Target: CxxC motif-containing protein from *Alkalibacter* (possibly one domain of it): MGEIKKYTCVVCPKGCSLLVEKTKDEIIVTGQKCPRGVVYGKTEMTDPRRVITSTVAVAGGKEPITSVKTTAGVPKAQIFDVMSTINSVHLKSPCKRGDVIIKNINGTGADLVVTRSC

Starting nanobody, numbered sequentially along the chain shown: EVQLVESGGGLVQAGESLRLSCAASGSISEHNPMGWYRQPPGKQREGVAAILRYDRLMYAESVKGRFAISKANAKNTVYLQMNSLRPEDTAVYYCKVIINGVPYWGQGTQVTVSS

Computed backbone of the complex, before any changes:
Amino acid sequence: MGEIKKYTCVVCPKGCSLLVEKTKDEIIVTGQKCPRGVVYGKTEMTDPRRVITSTVAVAGGKEPITSVKTTAGVPKAQIFDVMSTINSVHLKSPCKRGDVIIKNINGTGADLVVTRSC
Amino acid sequence: EVQLVESGGGLVQAGESLRLSCAASGSISEHNPMGWYRQPPGKQREGVAAILRYDRLMYAESVKGRFAISKANAKNTVYLQMNSLRPEDTAVYYCKVIINGVPYWGQGTQVTVSS
């Protein structure tokens, strides 16, 4: 029996309600109003990814934390690990927006970067 | 050097409880994330619960409401209280600490839940 899930397509402002069915042989997407909805639905069913935004500790700065993000989406299944790694980071001031803190975080292909100078 | 020693695993019946402990030694601080992972038979290791910086808690969806993670900072120890255990919770449970991006793992403790 196939797996069926509903997603709201966030590719454009239309917000199509997608119905995605996964069987052993194929993934079928319906409810889309453009071809990008099919790609979105298949990706969400098979390899969901999320850009992570968070904070890290800062020593010697104006504030004890600064903001960070991943430069690309990380696999949803790896978010637990990526969040744990981010929360282990201690930076020293000064730090500049765009600085790479960790390259290829947790082997995801994404980097962890500063989003607010500290 | 950081060392992690897990204890508290064993064989229990479905519906029972176990409490795992992980004592950490070496150069760690109370601010380093600590947590639990498990590897079920024939499956990949997965995250279970973690205490992040500022005592933020993170749980896998499959254990929310049944498992509780806590810590005793004076002892560098984290605990995993596992209630309402199910056969699918059977796994080797590993303690992990992350120090500035570098993970350190314990040797693991077996938890077996019979039906």

All structures and binding outcomes here were computed from predicted interfaces; nothing has been measured in the lab.

### Design 1: Arg56Val and Ile98Leu

This pair of swaps, one in CDR2 and one in CDR3, was predicted to weaken binding greatly, so the starting nanobody stayed the current lead. Ile98 had packed against the target's Ser84, Thr85 and Ser88, while Arg56 only grazed its Met83. With both changed, the model could no longer place the binder confidently. Leucine is as greasy as isoleucine but branches differently, which may have mattered, though the pair can't be separated.

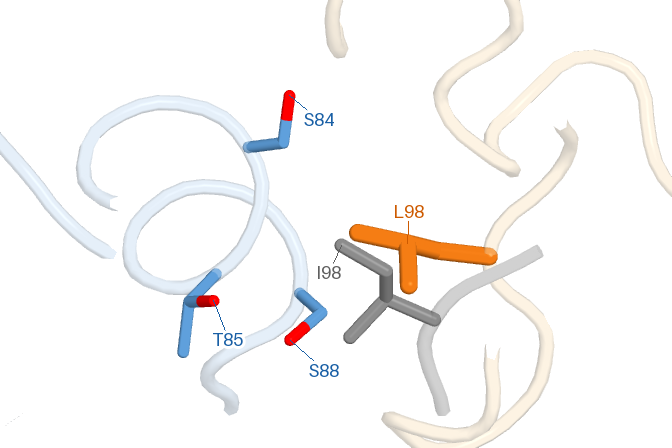
Close-up of Ile98Leu, with the old side chain in gray, the new one in orange and the target's Ser84, Thr85 and Ser88 in blue. These views use one predicted model apiece and draw its polar contacts as dashes; the text counts only contacts that most of the models share.

### Design 2: Pro33Asn

Swapping this CDR1 proline for asparagine was predicted to be harmful, and the starting nanobody remained the lead. Pro33 had rested against the target's Asn87 and Ser88. Asn33 came with no reliable placement, so its new contacts are unknown. One plausible reason is that a polar amide replaced a compact, nonpolar ring.

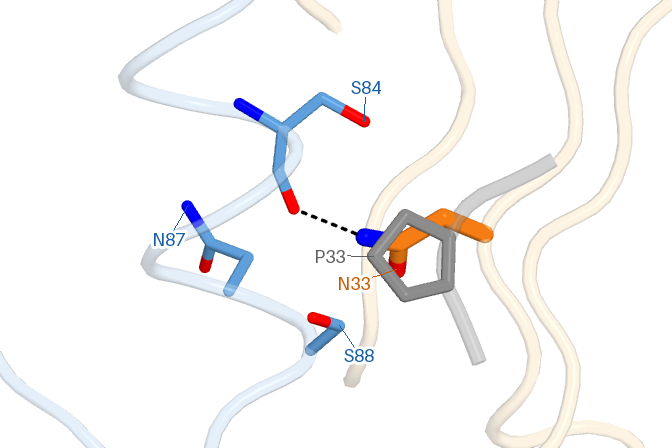
Close-up of Pro33Asn with the target's Ser84, Asn87 and Ser88.

### Design 3: Leu52Asn

This single CDR2 swap was predicted to weaken binding by a large margin, and it was not kept. Leu52 had packed on the target's Asn87, and with Asn52 the modelled complex lost its definition. Asparagine is polar and offers less greasy surface than leucine, probably a poor trade where the original contact was simple packing.

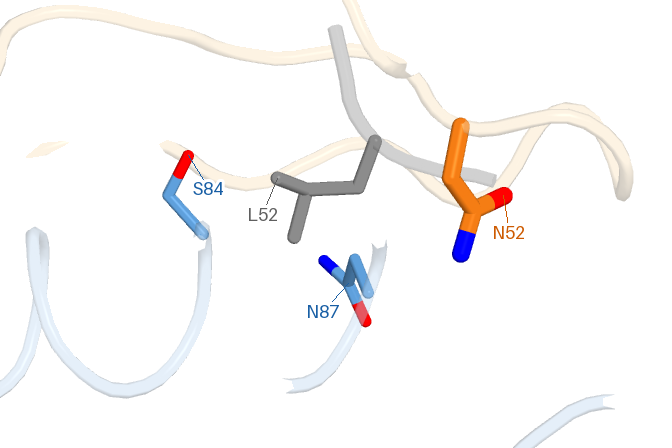
Close-up of Leu52Asn with the target's Ser84 and Asn87.

### Design 4: Arg56Lys

Trading one positive charge for another at CDR2 position 56 was predicted to be harmless: binding came out about the same. With no gain, the starting nanobody stayed in front. Arg56 had made only a faint contact with the target's Met83, and Lys56 made no lasting one. The likely reading is that so slight a contact contributed little.

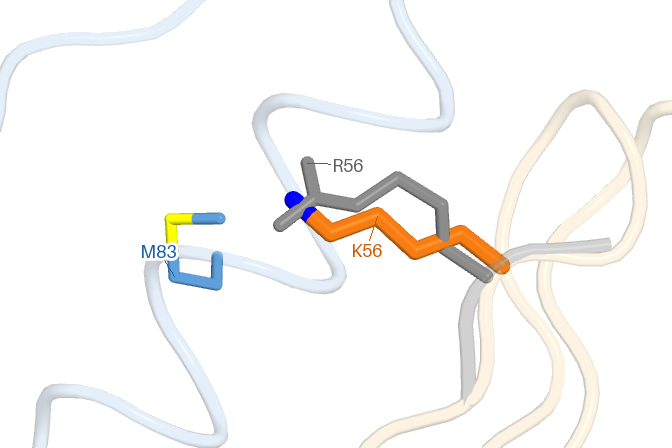
Close-up of Arg56Lys with the target's Met83.

### Design 5: Arg53Thr, Tyr54His and Ile99Val

These three swaps, two in CDR2 and one in CDR3, were together predicted to be very harmful, and none was carried forward. Arg53 had the most to lose: it packed on the target's Ala57 and Asn87, and its side chain hydrogen-bonded to the backbone of Asn87 and Val89. Tyr54 had packed on the target's Ile65, while Ile99 had no lasting contact. The new complex was not confidently modelled. Threonine is shorter and uncharged, so it probably can't replace arginine's reach, but the trio doesn't isolate that effect.

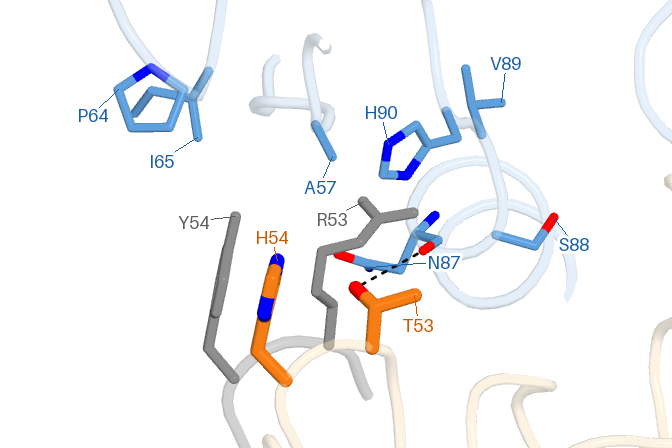
Close-up of Arg53Thr and Tyr54His with the target's Ala57, Pro64, Ile65, Asn87, Ser88, Val89 and His90.

### Design 6: Met58Val

Shortening this CDR2 side chain was predicted to weaken binding strongly, and the lead did not change. Met58 had packed on the target's Phe80 and Met83, a greasy patch. Val58 is also greasy but smaller, and the model found no dependable arrangement for it. Lost reach is the likeliest explanation, since the hydrophobic character was kept.

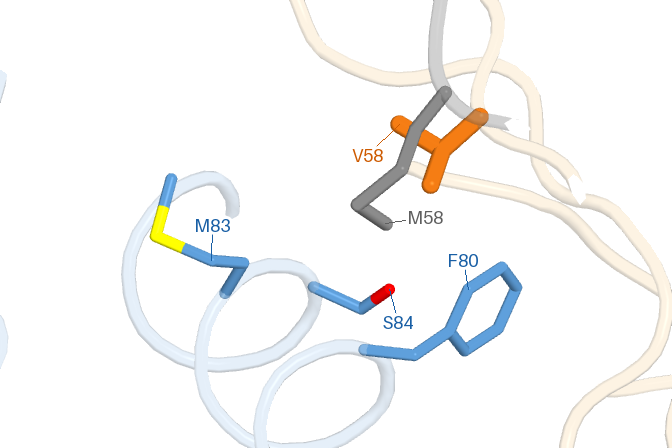
Close-up of Met58Val with the target's Phe80, Met83 and Ser84.

### Design 7: Leu52Thr and Ile99His

This CDR2 and CDR3 combination was predicted to be severely harmful, leaving the starting nanobody in the lead. Leu52 had packed on the target's Asn87; Ile99 had no steady partner. Neither replacement could be placed with confidence. Threonine is smaller and more polar than leucine, which may have cost packing, but the histidine could also have contributed.

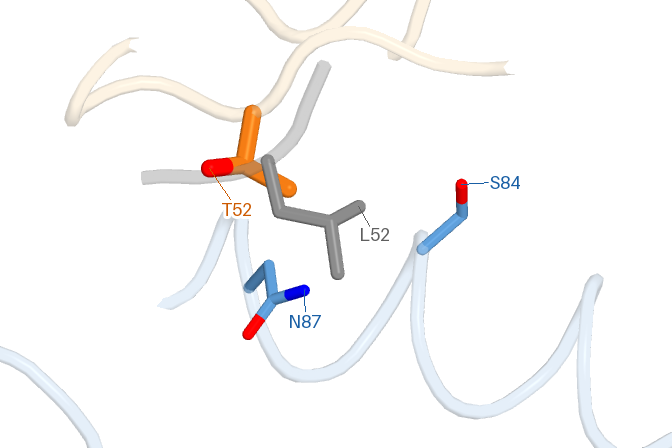
Close-up of Leu52Thr with the target's Ser84 and Asn87.

### Design 8: Arg56Ser, Ile99Thr and Asn100Leu

A large loss of binding was predicted for this trio, and the lead stood. The contacts don't readily explain it: Arg56 had only brushed the target's Met83, Asn100 had only brushed Ser88 and His90, and Ile99 had nothing steady. The model gave no trustworthy placement afterward. Leucine can't hydrogen-bond through its side chain as asparagine can, a possible factor, but no swap was tested alone here.

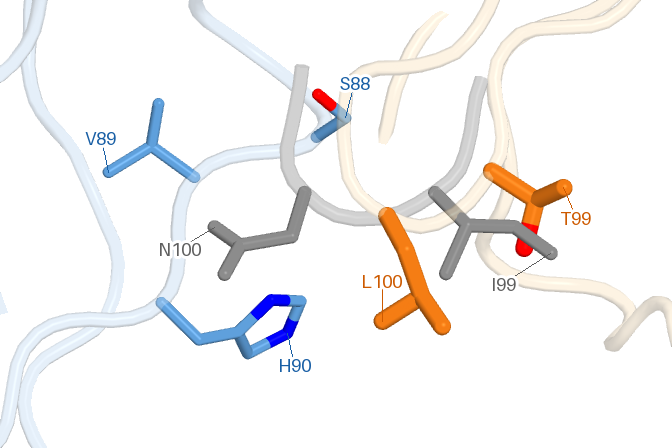
Close-up of Asn100Leu and Ile99Thr with the target's Ser88, Val89 and His90.

### Design 9: Arg53Pro

This lone CDR2 swap was predicted to weaken binding by a wide margin and was dropped. Arg53 had packed on the target's Ala57 and Asn87 and hydrogen-bonded through its side chain to the backbone of Asn87 and Val89. Proline has no charge and no side-chain hydrogen-bonding group, so it could not have kept those bonds. The predicted complex became unreliable.

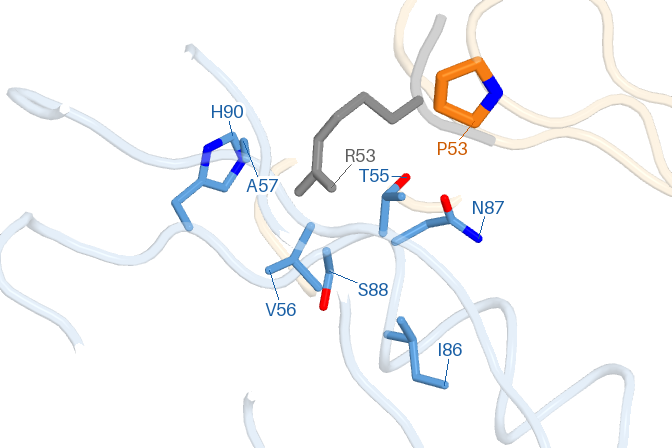
Close-up of Arg53Pro with the target's Thr55, Val56, Ala57, Ile86, Asn87, Ser88 and His90.

### Design 10: Leu52Ser and Arg53Ser

Putting serine at both neighboring CDR2 positions was predicted to be very harmful, so the starting nanobody still led. The swaps removed Leu52's packing on the target's Asn87 along with Arg53's packing and side-chain hydrogen bonds, and no confident complex emerged. Serine is much smaller than either original residue, which probably left too little to hold on with. The pair doesn't say which loss weighed more.

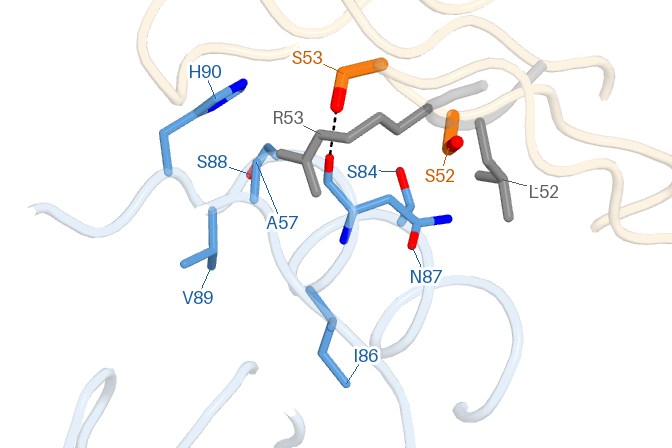
Close-up of Arg53Ser and Leu52Ser with the target's Ala57, Ser84, Ile86, Asn87, Ser88, Val89 and His90.

### Design 11: Ser29Gly and Gly101Ala

This CDR1 and CDR3 pair was predicted to strengthen binding greatly, and it became the current lead. Yet the contacts scarcely moved. Residue 29 had no steady contact before or after, and residue 101 kept its backbone hydrogen bond to the target's Ser88. Alanine is less flexible than glycine and might steady the CDR3 loop, but the contacts don't show that, and the swaps weren't separated.

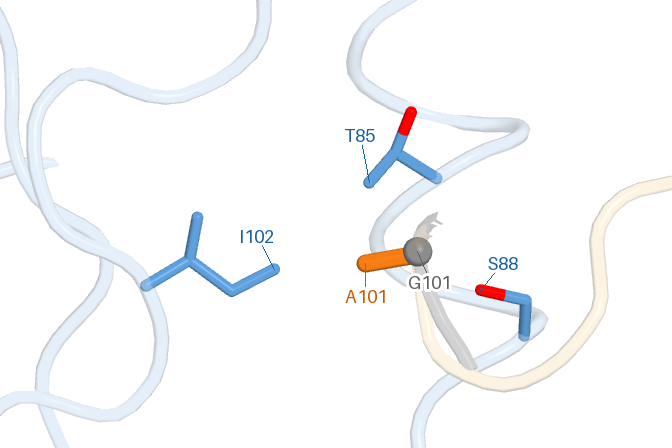
Close-up of Gly101Ala with the target's Thr85, Ser88 and Ile102.

### Design 12: Ile99Tyr

On the new lead, this CDR3 swap was predicted to be strongly harmful, so it was not kept. Ile99 had only a faint contact with the target's Ser88, and Tyr99 had none that lasted. Losing so little doesn't account for the size of the drop. Tyrosine's bulky aromatic ring may simply fit this loop poorly.

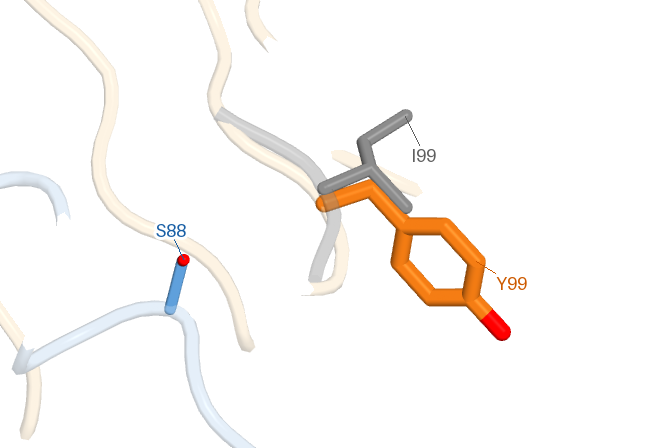
Close-up of Ile99Tyr with the target's Ser88.

### Design 13: Asn32His, Ile98Leu and Ile99Phe

Binding was predicted to weaken severely with these three swaps, and the lead from Design 11 held. His32 kept the same light touch on the target's His90. Leu98 still packed on Ser84 and Ser88 but lost Thr85, and Phe99 lost a faint contact with Ser88. These are modest changes for so large a drop, and no single swap can be blamed.

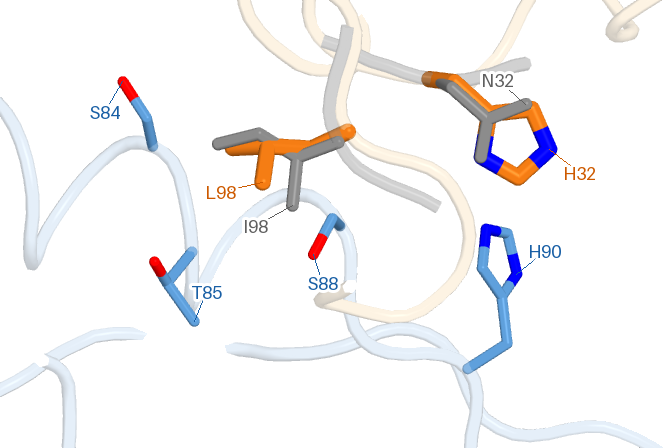
Close-up of Ile98Leu and Asn32His with the target's Ser84, Thr85, Ser88 and His90.

### Design 14: Pro33Thr

This CDR1 swap was predicted to be helpful, and it was carried forward as the new lead. Pro33 had packed on the target's Asn87 and Ser88. Thr33 instead packed on Ser84, with its side chain hydrogen-bonding to that residue's backbone. Nearby, the binder's Arg53 gained hydrogen bonds to Thr55 and packing on Val56, while losing its bond to the backbone of Val89. A small side chain with a hydroxyl seems to suit this spot; polarity alone may not, given Asn33's earlier result.

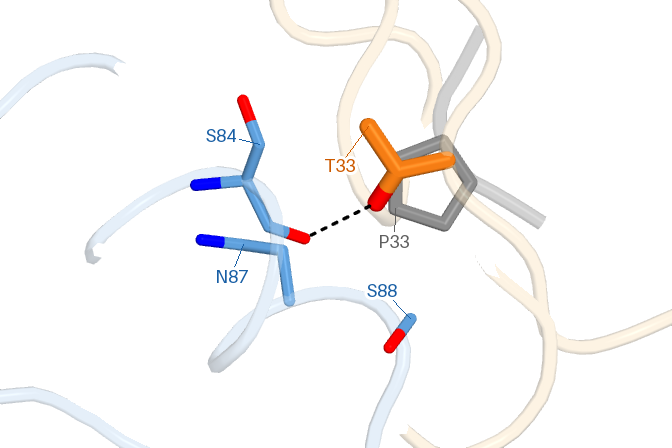
Close-up of Pro33Thr with the target's Ser84, Asn87 and Ser88.

### Design 15: Leu52Val and Ile98Thr

Together, these swaps were predicted to weaken binding, and the Thr33 lead stayed. Val52 still packed on the target's Asn87, but Thr98 kept only Ser88, losing Ser84 and Thr85. The binder's His31 gained packing on Ala57, and Arg53 gained a hydrogen bond to Asn87, evidently without making up the difference. Threonine's lower greasiness at 98 is a reasonable suspect, not a proven one.

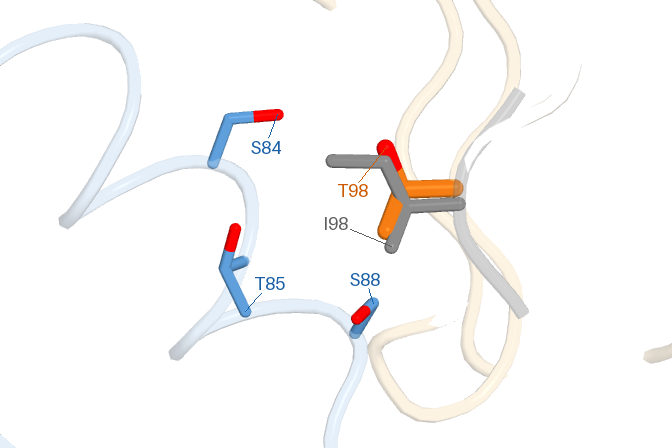
Close-up of Ile98Thr with the target's Ser84, Thr85 and Ser88.

### Design 16: Leu52Trp and Ala101Lys

This pair was predicted to be very harmful, and the lead was unchanged. Leu52 had packed on the target's Asn87; Ala101 had packed on Ile102 and made a backbone hydrogen bond to Ser88. The model then lost any clear placement. Both newcomers are much larger, and lysine adds a charge, so crowding is a fair guess, though from which position is unknown.

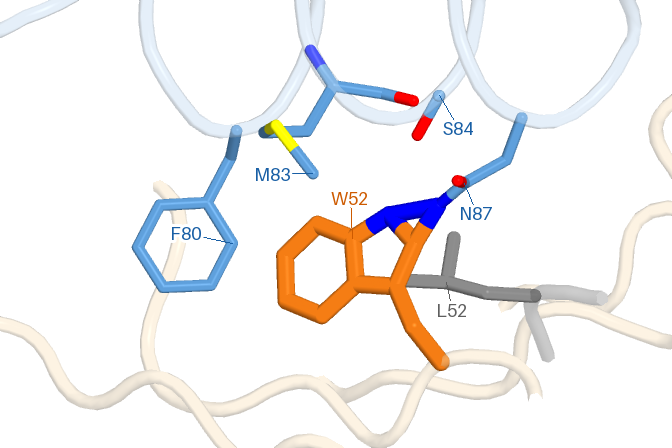
Close-up of Leu52Trp with the target's Phe80, Met83, Ser84 and Asn87.

### Design 17: His31Arg, Asn32Ser and Ile98Leu

These three swaps were predicted to weaken binding, so none was adopted. Arg31 still packed on the target's His90, but Ser32 lost a slight contact with Ser88, and Leu98 held only Ser84 of its three former partners. The binder's Ala101 also stopped packing on Ile102. Reduced packing around CDR3 probably contributed, but the effects can't be divided.

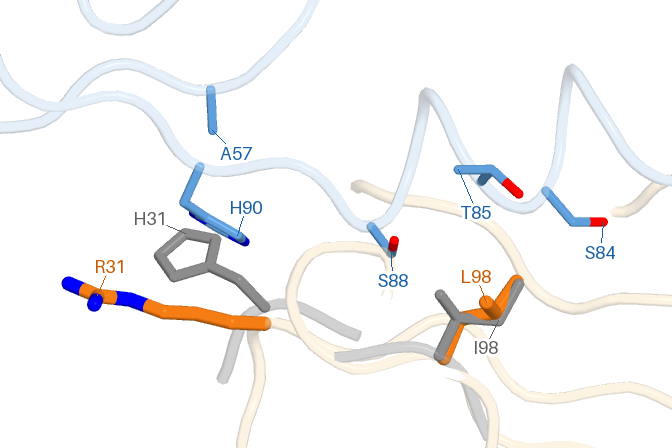
Close-up of Ile98Leu and His31Arg with the target's Ala57, Ser84, Thr85, Ser88 and His90.

### Design 18: Asn32Arg, Met34Leu and Tyr54Leu

This trio was predicted to strengthen binding, and all three swaps joined the lead. Their own contacts say little: Arg32 only skimmed the target's Asn87 and Ser88, residue 34 touched nothing steadily, and Leu54 lost a weak contact with Ile65. The gains came from neighbors. Thr33's side chain added a hydrogen bond to the backbone of Ser88, and Arg53's backbone gained one to Asn87, which may outweigh Ala101's lost packing on Ile102. Which swap helped is unresolved.

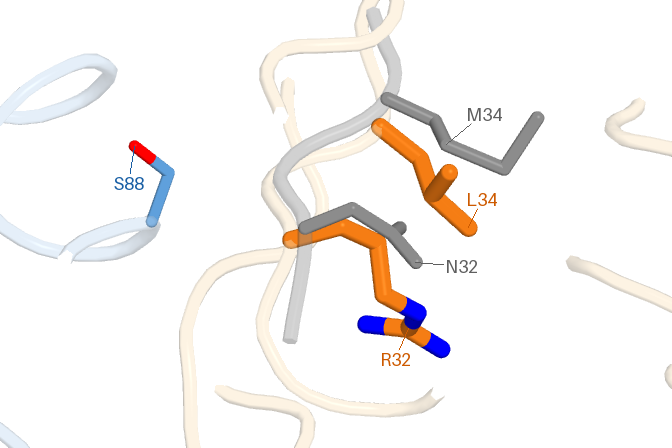
Close-up of Asn32Arg and Met34Leu with the target's Ser88.

### Design 19: Arg32Lys, Thr33Gly and Ala101Ser

The last trio was predicted to be severely harmful, and the Design 18 lead stood. Thr33 had packed on the target's Ser84 and hydrogen-bonded through its side chain to the backbone of Ser84 and Ser88. Glycine has no side chain to do either, a likely part of the loss. The other two swaps may also have contributed, and the complex was no longer confidently placed.

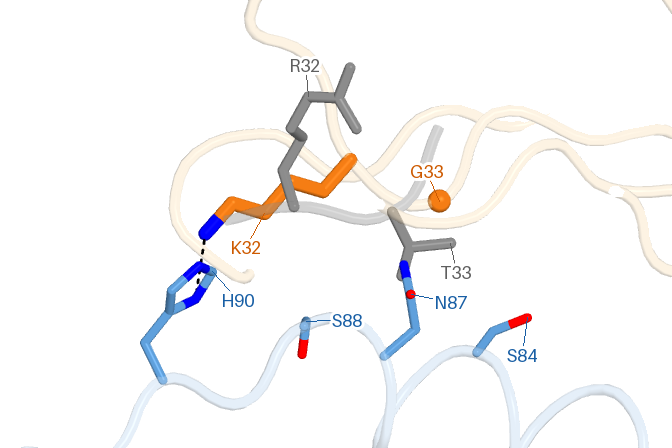
Close-up of Thr33Gly and Arg32Lys with the target's Ser84, Asn87, Ser88 and His90.

### Where it ended up

The best design overall was Design 18, predicted to bind far more strongly than the start. It carried Ser29Gly, Asn32Arg, Pro33Thr, Met34Leu, Tyr54Leu and Gly101Ala: EVQLVESGGGLVQAGESLRLSCAASGSIGEHRTLGWYRQPPGKQREGVAAILRLDRLMYAESVKGRFAISKANAKNTVYLQMNSLRPEDTAVYYCKVIINAVPYWGQGTQVTVSS

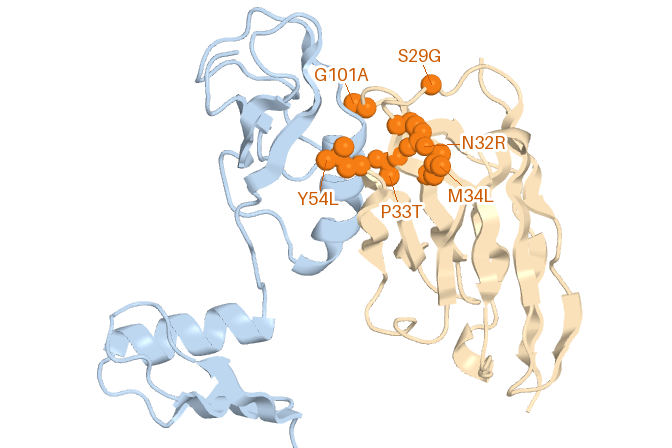
The whole final complex, with the target in pale blue, the binder in pale orange and the side chains that differ from the start as orange spheres.

### What this target wants from a binder

The predictions favor a long, positively charged arginine at 53, which reaches the target's Thr55, Val56 and Asn87; proline failed there alone, and threonine and serine failed in combinations. They favor greasy side chains of the right size at 52 and 58. Leu52 packs on Asn87 and Met58 on Phe80 and Met83, and neither Leu52Asn nor Met58Val was tolerated.

At 33, a small hydroxyl-bearing threonine did best, bonding to the backbone of Ser84 and Ser88. At 98, isoleucine is the safer choice: leucine and threonine appeared only in weaker designs, always alongside other swaps. Alanine at 101 arrived with a large gain, but shared it with Ser29Gly; lysine and serine there featured only in failed combinations.

Tyr37, packing on Phe80 and Asp81 and hydrogen-bonding to Asp81, and Ala50, packing on Phe80, were never varied, so keeping them is the cautious course. Avoid aromatic residues at 99, where tyrosine failed alone and phenylalanine in company. Position 56 looks more forgiving, at least toward lysine.